# Designing a minibinder against YfiT

The target is YfiT, a putative metal-dependent hydrolase. The site is largely helical, running across its N-terminal helix and helices later in the chain, with the C-terminal tail alongside. It offers nonpolar side chains interspersed with charged ones.

Target sequence: MTAVATLIDRYALGPAILEYAVYGLSDEHLRARPGPGAWSIAELVAHLADSDVVASDRMKRVLAEPEPVLLAYDENAWNDRLRMQEAPVDLAVALFAANRRWTARILRDAAEADFARAGVHSEKGRTTLAELVVSYVGHIDHHLKYLYAKRANLGVAIQPRYTYPIV

Starting binder, 78 residues: MFTEKEREFAQKVIEEMAEKGYDHFFDILKELDEEYGLDPDLTFLGLKLIFYFKSKDVDPNEEGEEALKKFEEEYFDD

Backbone model:
Amino acid sequence: MTAVATLIDRYALGPAILEYAVYGLSDEHLRARPGPGAWSIAELVAHLADSDVVASDRMKRVLAEPEPVLLAYDENAWNDRLRMQEAPVDLAVALFAANRRWTARILRDAAEADFARAGVHSEKGRTTLAELVVSYVGHIDHHLKYLYAKRANLGVAIQPRYTYPIV
Amino acid sequence: MFTEKEREFAQKVIEEMAEKGYDHFFDILKELDEEYGLDPDLTFLGLKLIFYFKSKDVDPNEEGEEALKKFEEEYFDD
């Protein structure tokens, strides 16, 4: 299996892992905020859905356009102004899953050389497609760490699973 | 904590970065796959490590061991 195929396979695990991570949670569990400035599980899942839409836009631009501008966004402003605390979690999960599957198909059709193509991130500078995909594999696992901790604090812990499992 | 196999592999990746530069990430992993017979987990570990070094602009020769220690801490603390 090539490094490109491995990268895409890890990226494509996201839907199943997110679905597992939120399984069996009541609305009360999903909306519980641990304290001031801390996101609920619902807000975290909504962020994953929105960040994945941003991610796929960046990846498609890098594949299709010469050195595109990759816009940064203010995730806290999006969370607050778009009222993610009230977001329907099932819809956010469905959006994330559909978006990841669609994007993974596009990535699988790309040539290996295309993963060296780059855009210019408004904050991070030049960023390749390969770096973007690795970053977004890591991004979901980063948030899952906090999601599993939130479950544990609510008394509904499950065995953590990640897109990149190291046991 | 990395297993012994993972640590040995990570050190090889750092050596290859010192030789080739981290911009040659697919060539590094292709060569190590030919030498080691990489499974998917090691392949992804290699990509994460290489891009970690790139993101911090790490000099593999002078800073490699310290950066690997920090990478391991973040890798298992995430």

All structures here, and every gain or loss in binding, come from calculation rather than experiment. Each round mutates the parent, the best binder so far, and is judged against it.

## Round 1: Lys20→Pro and Asp78→Leu

The binder's Lys20, in helix 1, has no steady target contact, and its terminal Asp78 only grazes the target's His142 and Lys145. The pair is predicted to weaken binding. No reliable pose emerges, but proline may disturb the helix, since it lacks a backbone amide hydrogen.

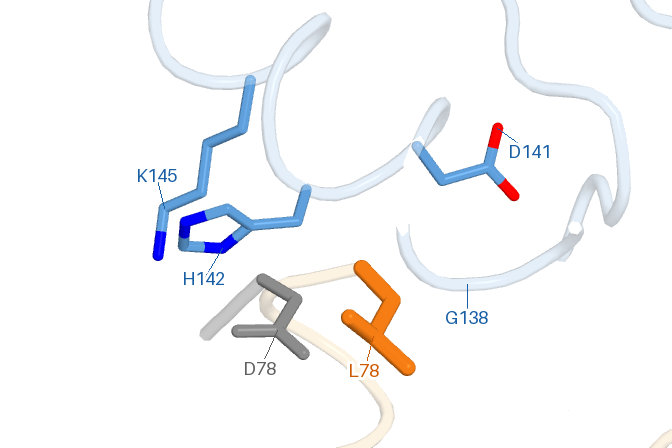
Asp78→Leu overlaid on the parent's pose near target Asp141, His142 and Lys145, with the old side chain gray, the new one orange and target residues blue. Throughout, dashed lines are the polar contacts of just the one model drawn; only those that persist from model to model count as bonds in the text.

## Round 2: Phe51→His and Asp77→Tyr

Binder Phe51, in helix 3, packs against target Ala130, Glu131 and Val134, while Asp77, in helix 4, brushes target Lys145. Predicted affinity falls. The variant's placement is uncertain; a smaller, more polar histidine might cover this patch less well, though Tyr77 could also contribute.

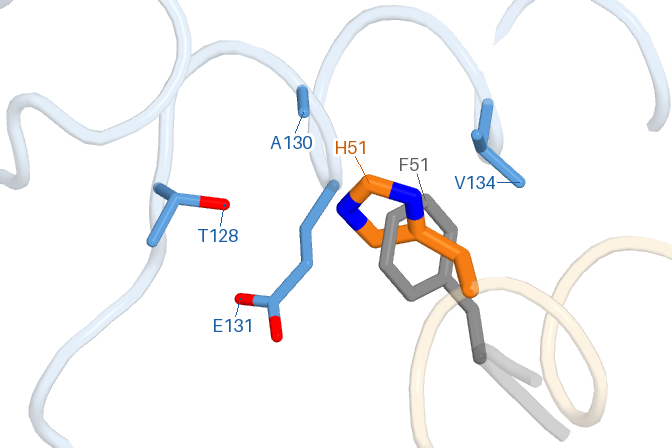
Phe51→His with target Thr128, Ala130, Glu131 and Val134.

## Round 3: Tyr75→Ile

In helix 4, binder Tyr75 hydrogen-bonds to target Tyr164 and packs against both it and Ile166. The mutation is predicted to stabilize the complex, and the variant becomes the parent.

Ile75 keeps the Ile166 contact but gives up Tyr164, and binder Leu47 now reaches target Val134. A compact aliphatic side chain may let the helices settle more favorably. The hydrogen bond appears dispensable, perhaps because water can satisfy the same groups.

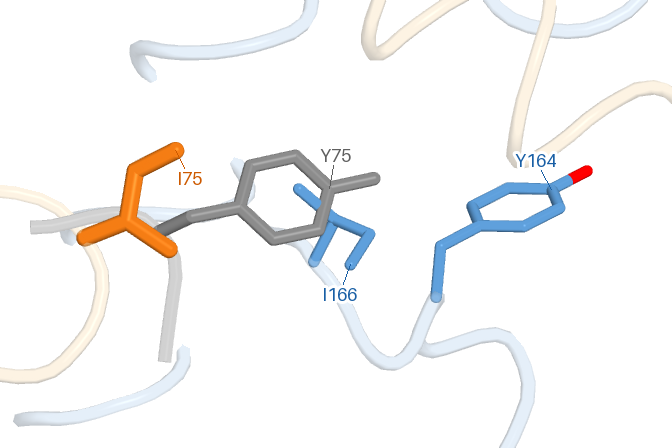
Tyr75→Ile with target Tyr164 and Ile166.

## Round 4: Phe51→Trp and Ile75→Trp

Binder Phe51 rests on target Ala130, Glu131 and Val134, and the new Ile75 on target Ile166. The double mutant is a poorer predicted binder. Its contacts cannot be assigned with confidence, but either bulky indole could crowd the interface.

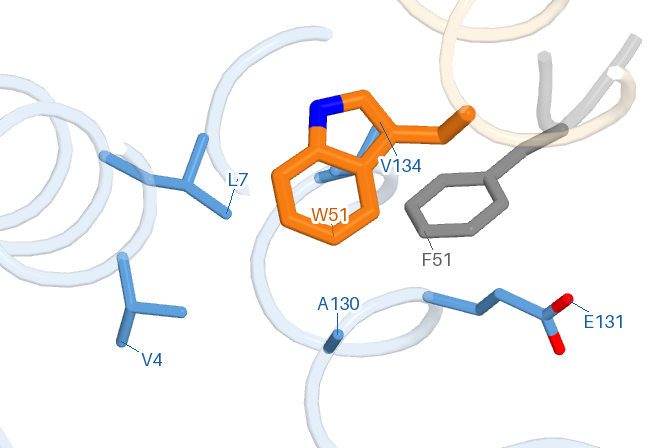
Phe51→Trp with target Leu7, Ala130, Glu131 and Val134.

## Round 5: Phe25→Val and Phe51→Tyr

Binder Phe25, in helix 2, shares target Ala130 with Phe51, which also covers Glu131 and Val134. This variant is predicted to bind much worse, and has no dependable pose. Valine may reach too short a distance, or tyrosine's hydroxyl may be costly to bury.

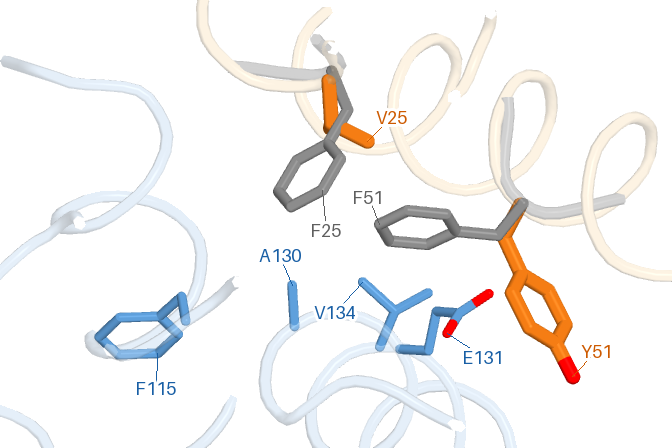
Phe25→Val and Phe51→Tyr overlaid on the parent's pose near target Phe115, Ala130, Glu131 and Val134.

## Round 6: Phe44→Asp

Binder Phe44, in helix 3, lies against target Leu7, Val134 and Val137. Predicted affinity falls sharply. Although the resulting geometry is unclear, the likely cause is chemical: aspartate removes nonpolar packing and must shed water to sit among hydrophobic side chains.

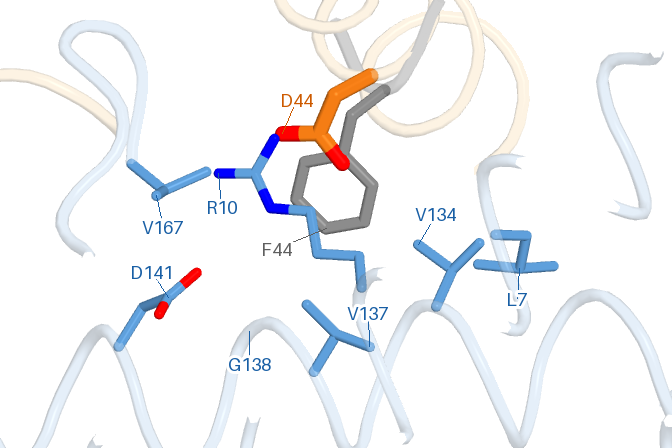
Phe44→Asp overlaid on the parent's pose near target Leu7, Arg10, Val134 and Val137.

## Round 7: Thr43→Trp and Leu45→Val

Both positions lie in binder helix 3, with Thr43 against target Ala3 and Thr6, and Leu45 against target Ile166. Together the mutations are predicted to destabilize the complex severely. No binding mode stands out. Tryptophan may be too large where helices approach closely, and valine is shorter than leucine and less suited to a helix.

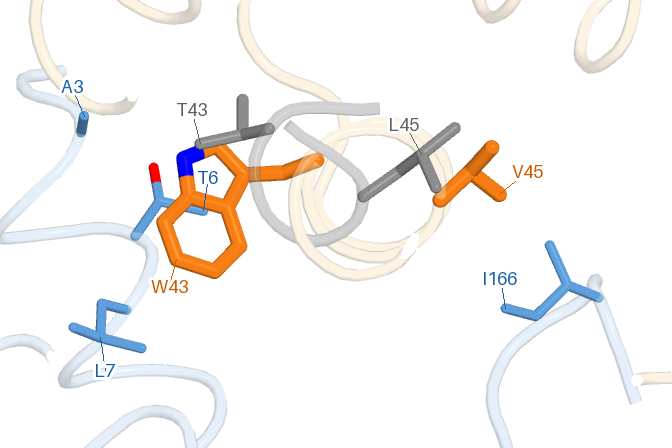
Thr43→Trp and Leu45→Val with target Ala3, Thr6, Leu7 and Ile166.

## Round 8: Leu45→Ile and Lys48→Arg

Binder Leu45 contacts target Ile166, while Lys48, a turn along the helix, only skims target Val134. The variant is predicted to bind worse. Both mutations conserve chemical class, so shape may matter, but without a trustworthy pose the cause stays open.

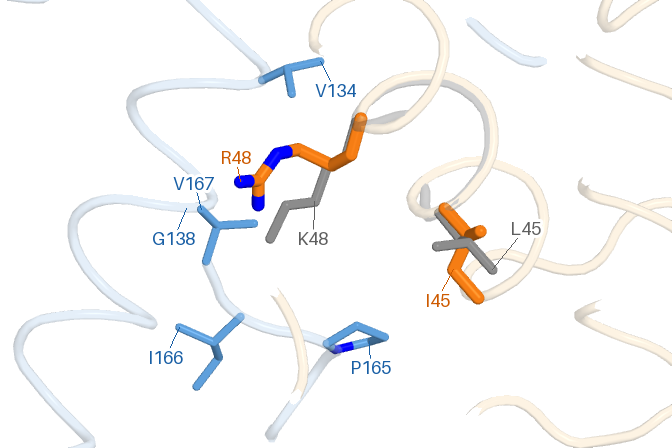
Leu45→Ile and Lys48→Arg with target Val134, Gly138, Ile166 and Val167.

## Round 9: Phe26→Val and Phe76→Tyr

Binder Phe26, in helix 2, spans target Ala3, Val4, Glu112 and Phe115. Phe76, in helix 4, leans on target Ile166. The pair is predicted to weaken binding greatly. The complex is not confidently modelled, but valine probably cannot fill the space of the Phe26 ring; the added hydroxyl at 76 may also matter.

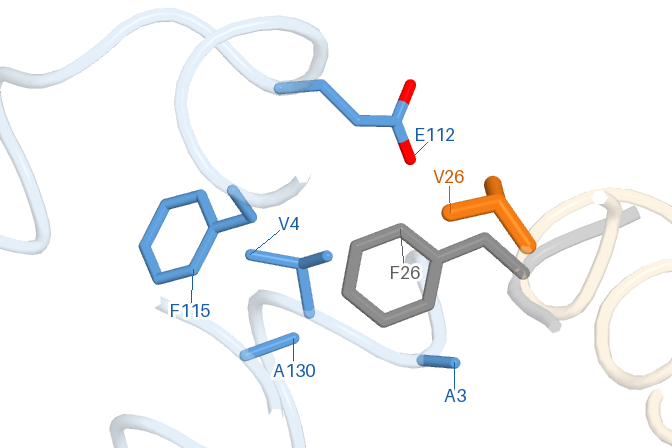
Phe26→Val with target Ala3, Val4, Glu112 and Phe115.

## Round 10: Phe26→Lys and Phe76→Trp

The same binder rings change, Phe26 from its seat among target Ala3, Val4, Glu112 and Phe115, and Phe76 from target Ile166. The result is a far poorer predicted binder, again without a settled pose. Lysine could in principle pair with Glu112, but is probably a weak substitute for a broad nonpolar face. Trp76 may share the blame.

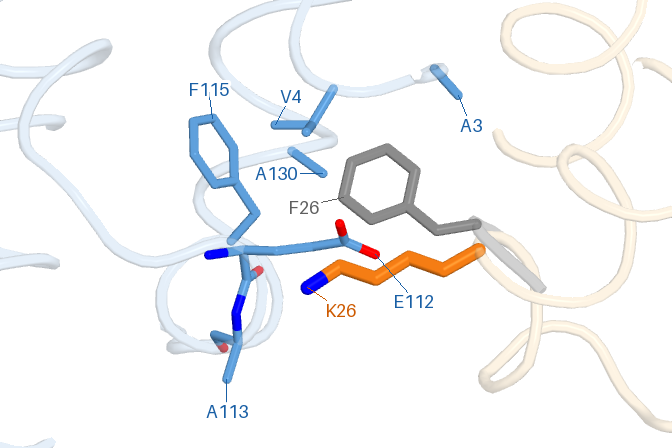
Phe26→Lys overlaid on the parent's pose near target Ala3, Val4, Glu112 and Phe115.

## Round 11: Leu47→Ile

Binder Leu47, in helix 3, bridges target Leu7 and Val134. Predicted affinity falls steeply, and the variant cannot be placed reliably. The two residues are isomers, so shape is the likely issue: isoleucine branches closer to the backbone and may not reach both partners.

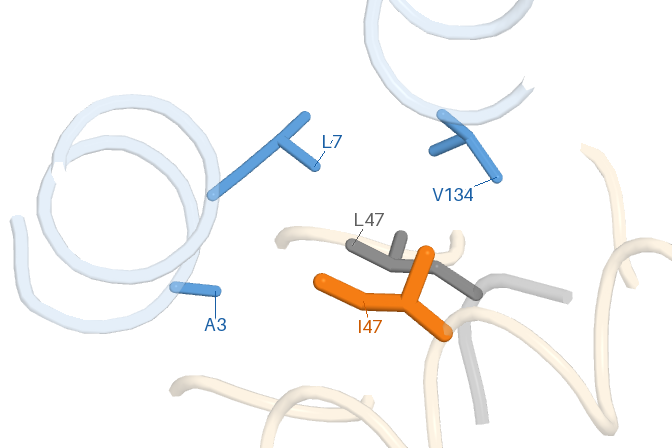
Leu47→Ile with target Ala3, Leu7 and Val134.

## Round 12: Asp41→Glu and Leu45→Pro

Binder Asp41, early in helix 3, forms a salt bridge with target Arg10, and Leu45 packs against target Ile166. The mutations are predicted to destabilize the complex greatly. The pose is undetermined, but proline probably distorts this central helix, and the longer glutamate could misalign the salt bridge.

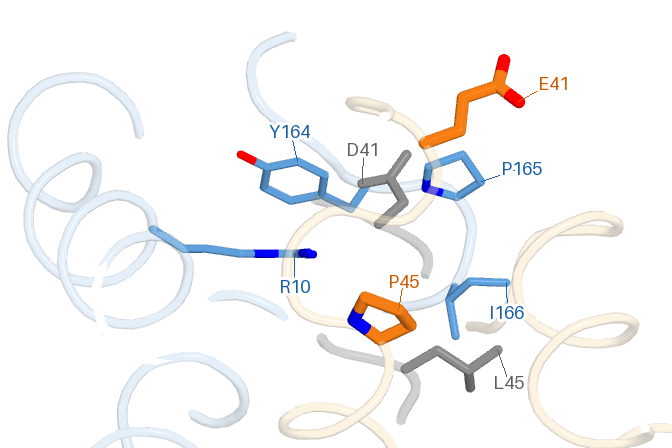
Asp41→Glu and Leu45→Pro overlaid on the parent's pose near target Arg10, Tyr164 and Ile166.

## Round 13: Lys48→Val and Val58→Ile

Binder Lys48 makes only glancing contact with target Val134, and Val58, in a loop, has no lasting target partner. The variant is predicted to bind far worse, with no convincing pose. The parent's contacts do not explain so large a loss.

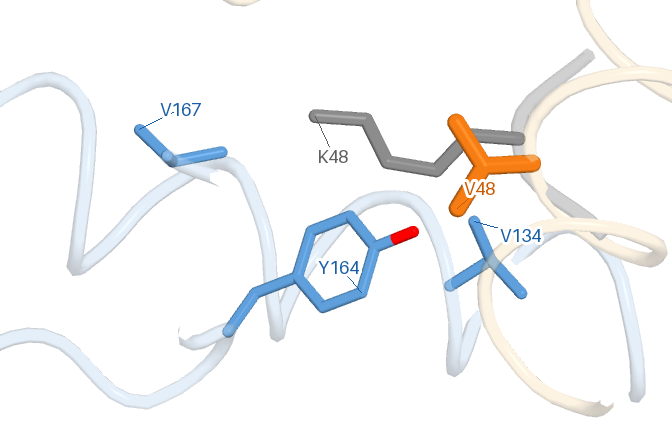
Lys48→Val with target Val134, Tyr164 and Val167.

## Round 14: Phe2→His

Phe2, in the binder's N-terminal loop, lightly touches target Ile166. The mutation is predicted to weaken binding, and leaves the pose in doubt. So light a contact explains little; the ring might instead support the binder's own fold.

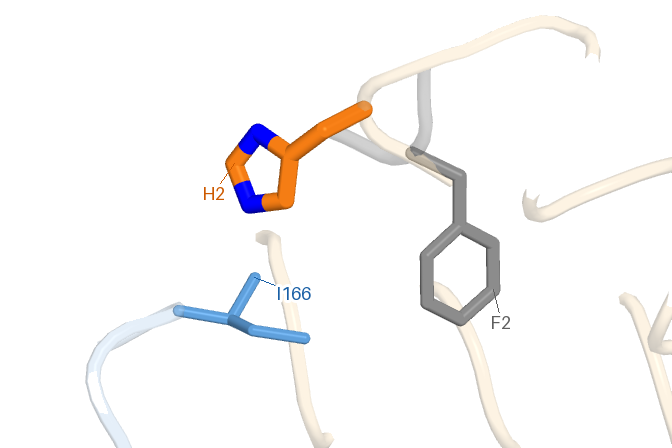
Phe2→His with target Ile166.

## Round 15: Phe44→Ile and Glu74→Asp

Binder Phe44 packs against target Leu7, Val134 and Val137, whereas Glu74, in helix 4, has no steady target contact. Predicted affinity rises substantially, and both mutations enter the parent.

Ile44 retains Leu7 and meets target Arg10 in place of the valines. Asp74 still has no steady partner, but binder Lys48 gains a salt bridge to target Asp141. A smaller side chain that remains hydrophobic may seat helix 3 better and allow this pairing, although neither mutation is tested alone.

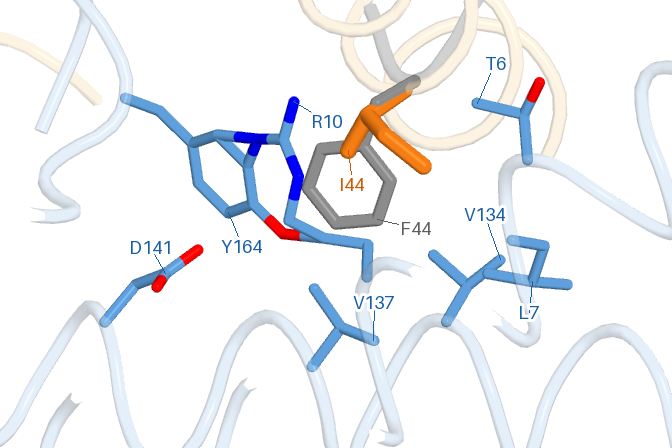
Phe44→Ile with target Leu7, Arg10, Val134, Val137 and Asp141.

## Round 16: Asp77→Asn and Asp78→Asn

At the binder's C-terminus, Asp77 grazes target Lys145, and Asp78 grazes Lys145 and Tyr146. The pair is predicted to strengthen binding, and both mutations are carried forward.

Asn77 has no steady target contact, and Asn78 only brushes target His142, Lys145 and Tyr146. These contacts do not account for the gain. Removing negative charge may help near target Asp141, though the nearby Lys145 makes that reading tentative.

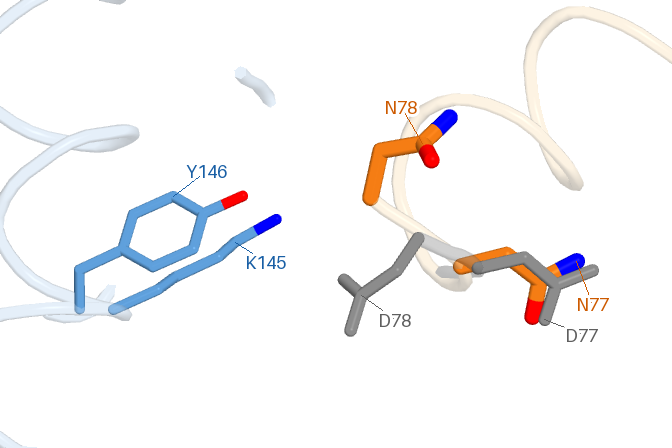
Asp77→Asn and Asp78→Asn with target Lys145 and Tyr146.

## Round 17: Ile44→Trp and Phe51→Tyr

In this parent, binder Ile44 contacts target Thr6, Leu7 and Arg10, and Phe51 covers target Ala130, Glu131 and Val134. The double mutant is a much poorer predicted binder.

Trp44 packs against target Leu7, Val134, Val137, Gly138 and Tyr164, and hydrogen-bonds to the Ile166 backbone. Tyr51 trades target Ala130 for Ser135. Binder Phe25 also gains target Glu131, Phe26 gains Ala130, and Lys48 hydrogen-bonds to the target's Val167 backbone. The larger side chains appear to shift the interface, and new contacts need not mean a better fit. Either mutation could be responsible.

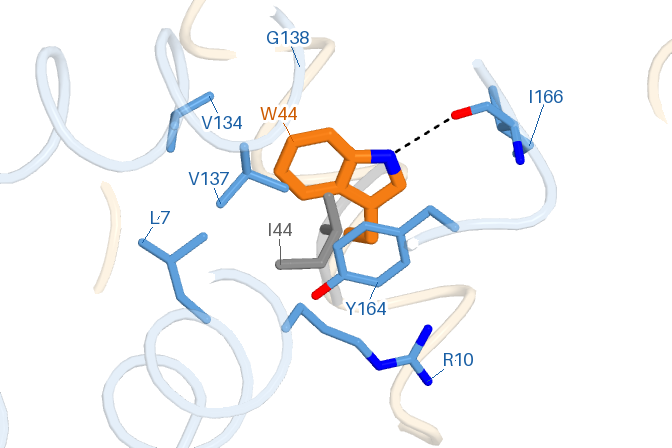
Ile44→Trp with target Leu7, Val134, Val137, Tyr164 and Ile166.

## Round 18: Leu29→Met

Binder Leu29, in helix 2, rests on target Ala3. Predicted affinity falls markedly. Met29 still packs against Ala3, so the contacts leave the loss unexplained. Methionine's greater flexibility may make it costlier to hold in place.

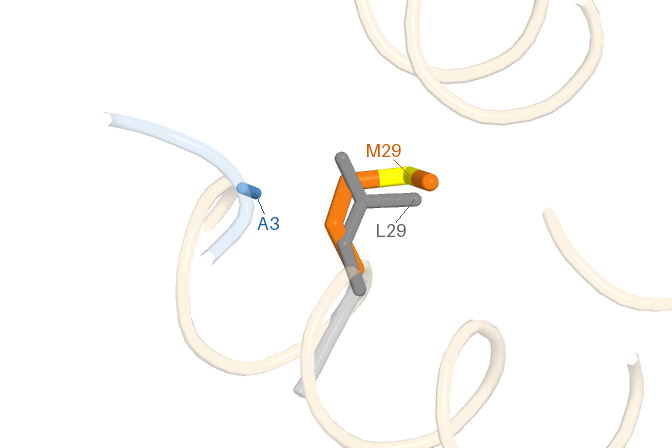
Leu29→Met with target Ala3.

## The resulting design

The best design comes from round 16 and carries Phe44→Ile, Glu74→Asp, Tyr75→Ile, Asp77→Asn and Asp78→Asn. It is predicted to bind far better than the starting binder, with a confidently modelled interface.

Final sequence: MFTEKEREFAQKVIEEMAEKGYDHFFDILKELDEEYGLDPDLTILGLKLIFYFKSKDVDPNEEGEEALKKFEEDIFNN

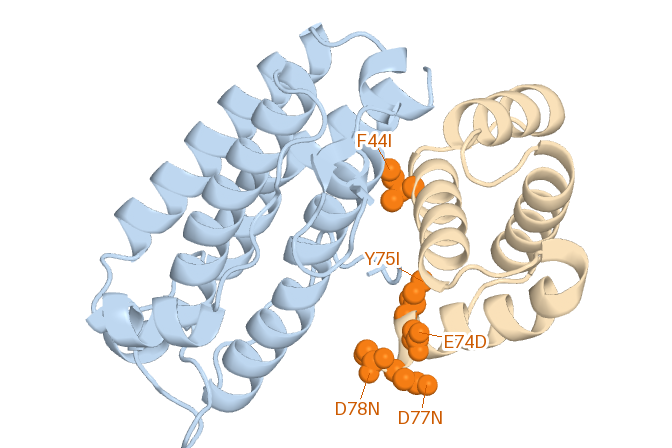
The final complex, with the target pale blue, the binder pale orange and side chains that differ from the start as orange spheres.

## What YfiT wants from a binder

The predictions favor a closely fitted nonpolar core on binder helices 2 and 3. Phe26 covers target Ala3, Val4, Glu112 and Phe115, while Phe25 and Phe51 meet at target Ala130. Leucine suits position 29, against target Ala3, and position 47, between target Leu7 and Val134. Near the target's N-terminal helix, the favored design has a small threonine at 43 and a compact, hydrophobic isoleucine at 44. Binder Leu45 and Ile75 provide aliphatic packing against Ile166 in the target's tail.

Salt bridges border this core, joining binder Asp41 to target Arg10, Lys48 to target Asp141, and Lys54 to target Glu131, although Lys54 also lies near the like-charged target Arg126. At the binder's C-terminus, the predictions prefer a pair of asparagines to aspartates.

They disfavor a negative charge at 44 and even conservative swaps at 29 and 47. On the less direct evidence of paired mutations, they also disfavor proline within helices, tryptophan at the interface, and replacing Phe26 or Phe51. Throughout, the modelled site seems to reward the right side-chain shape more than added bulk.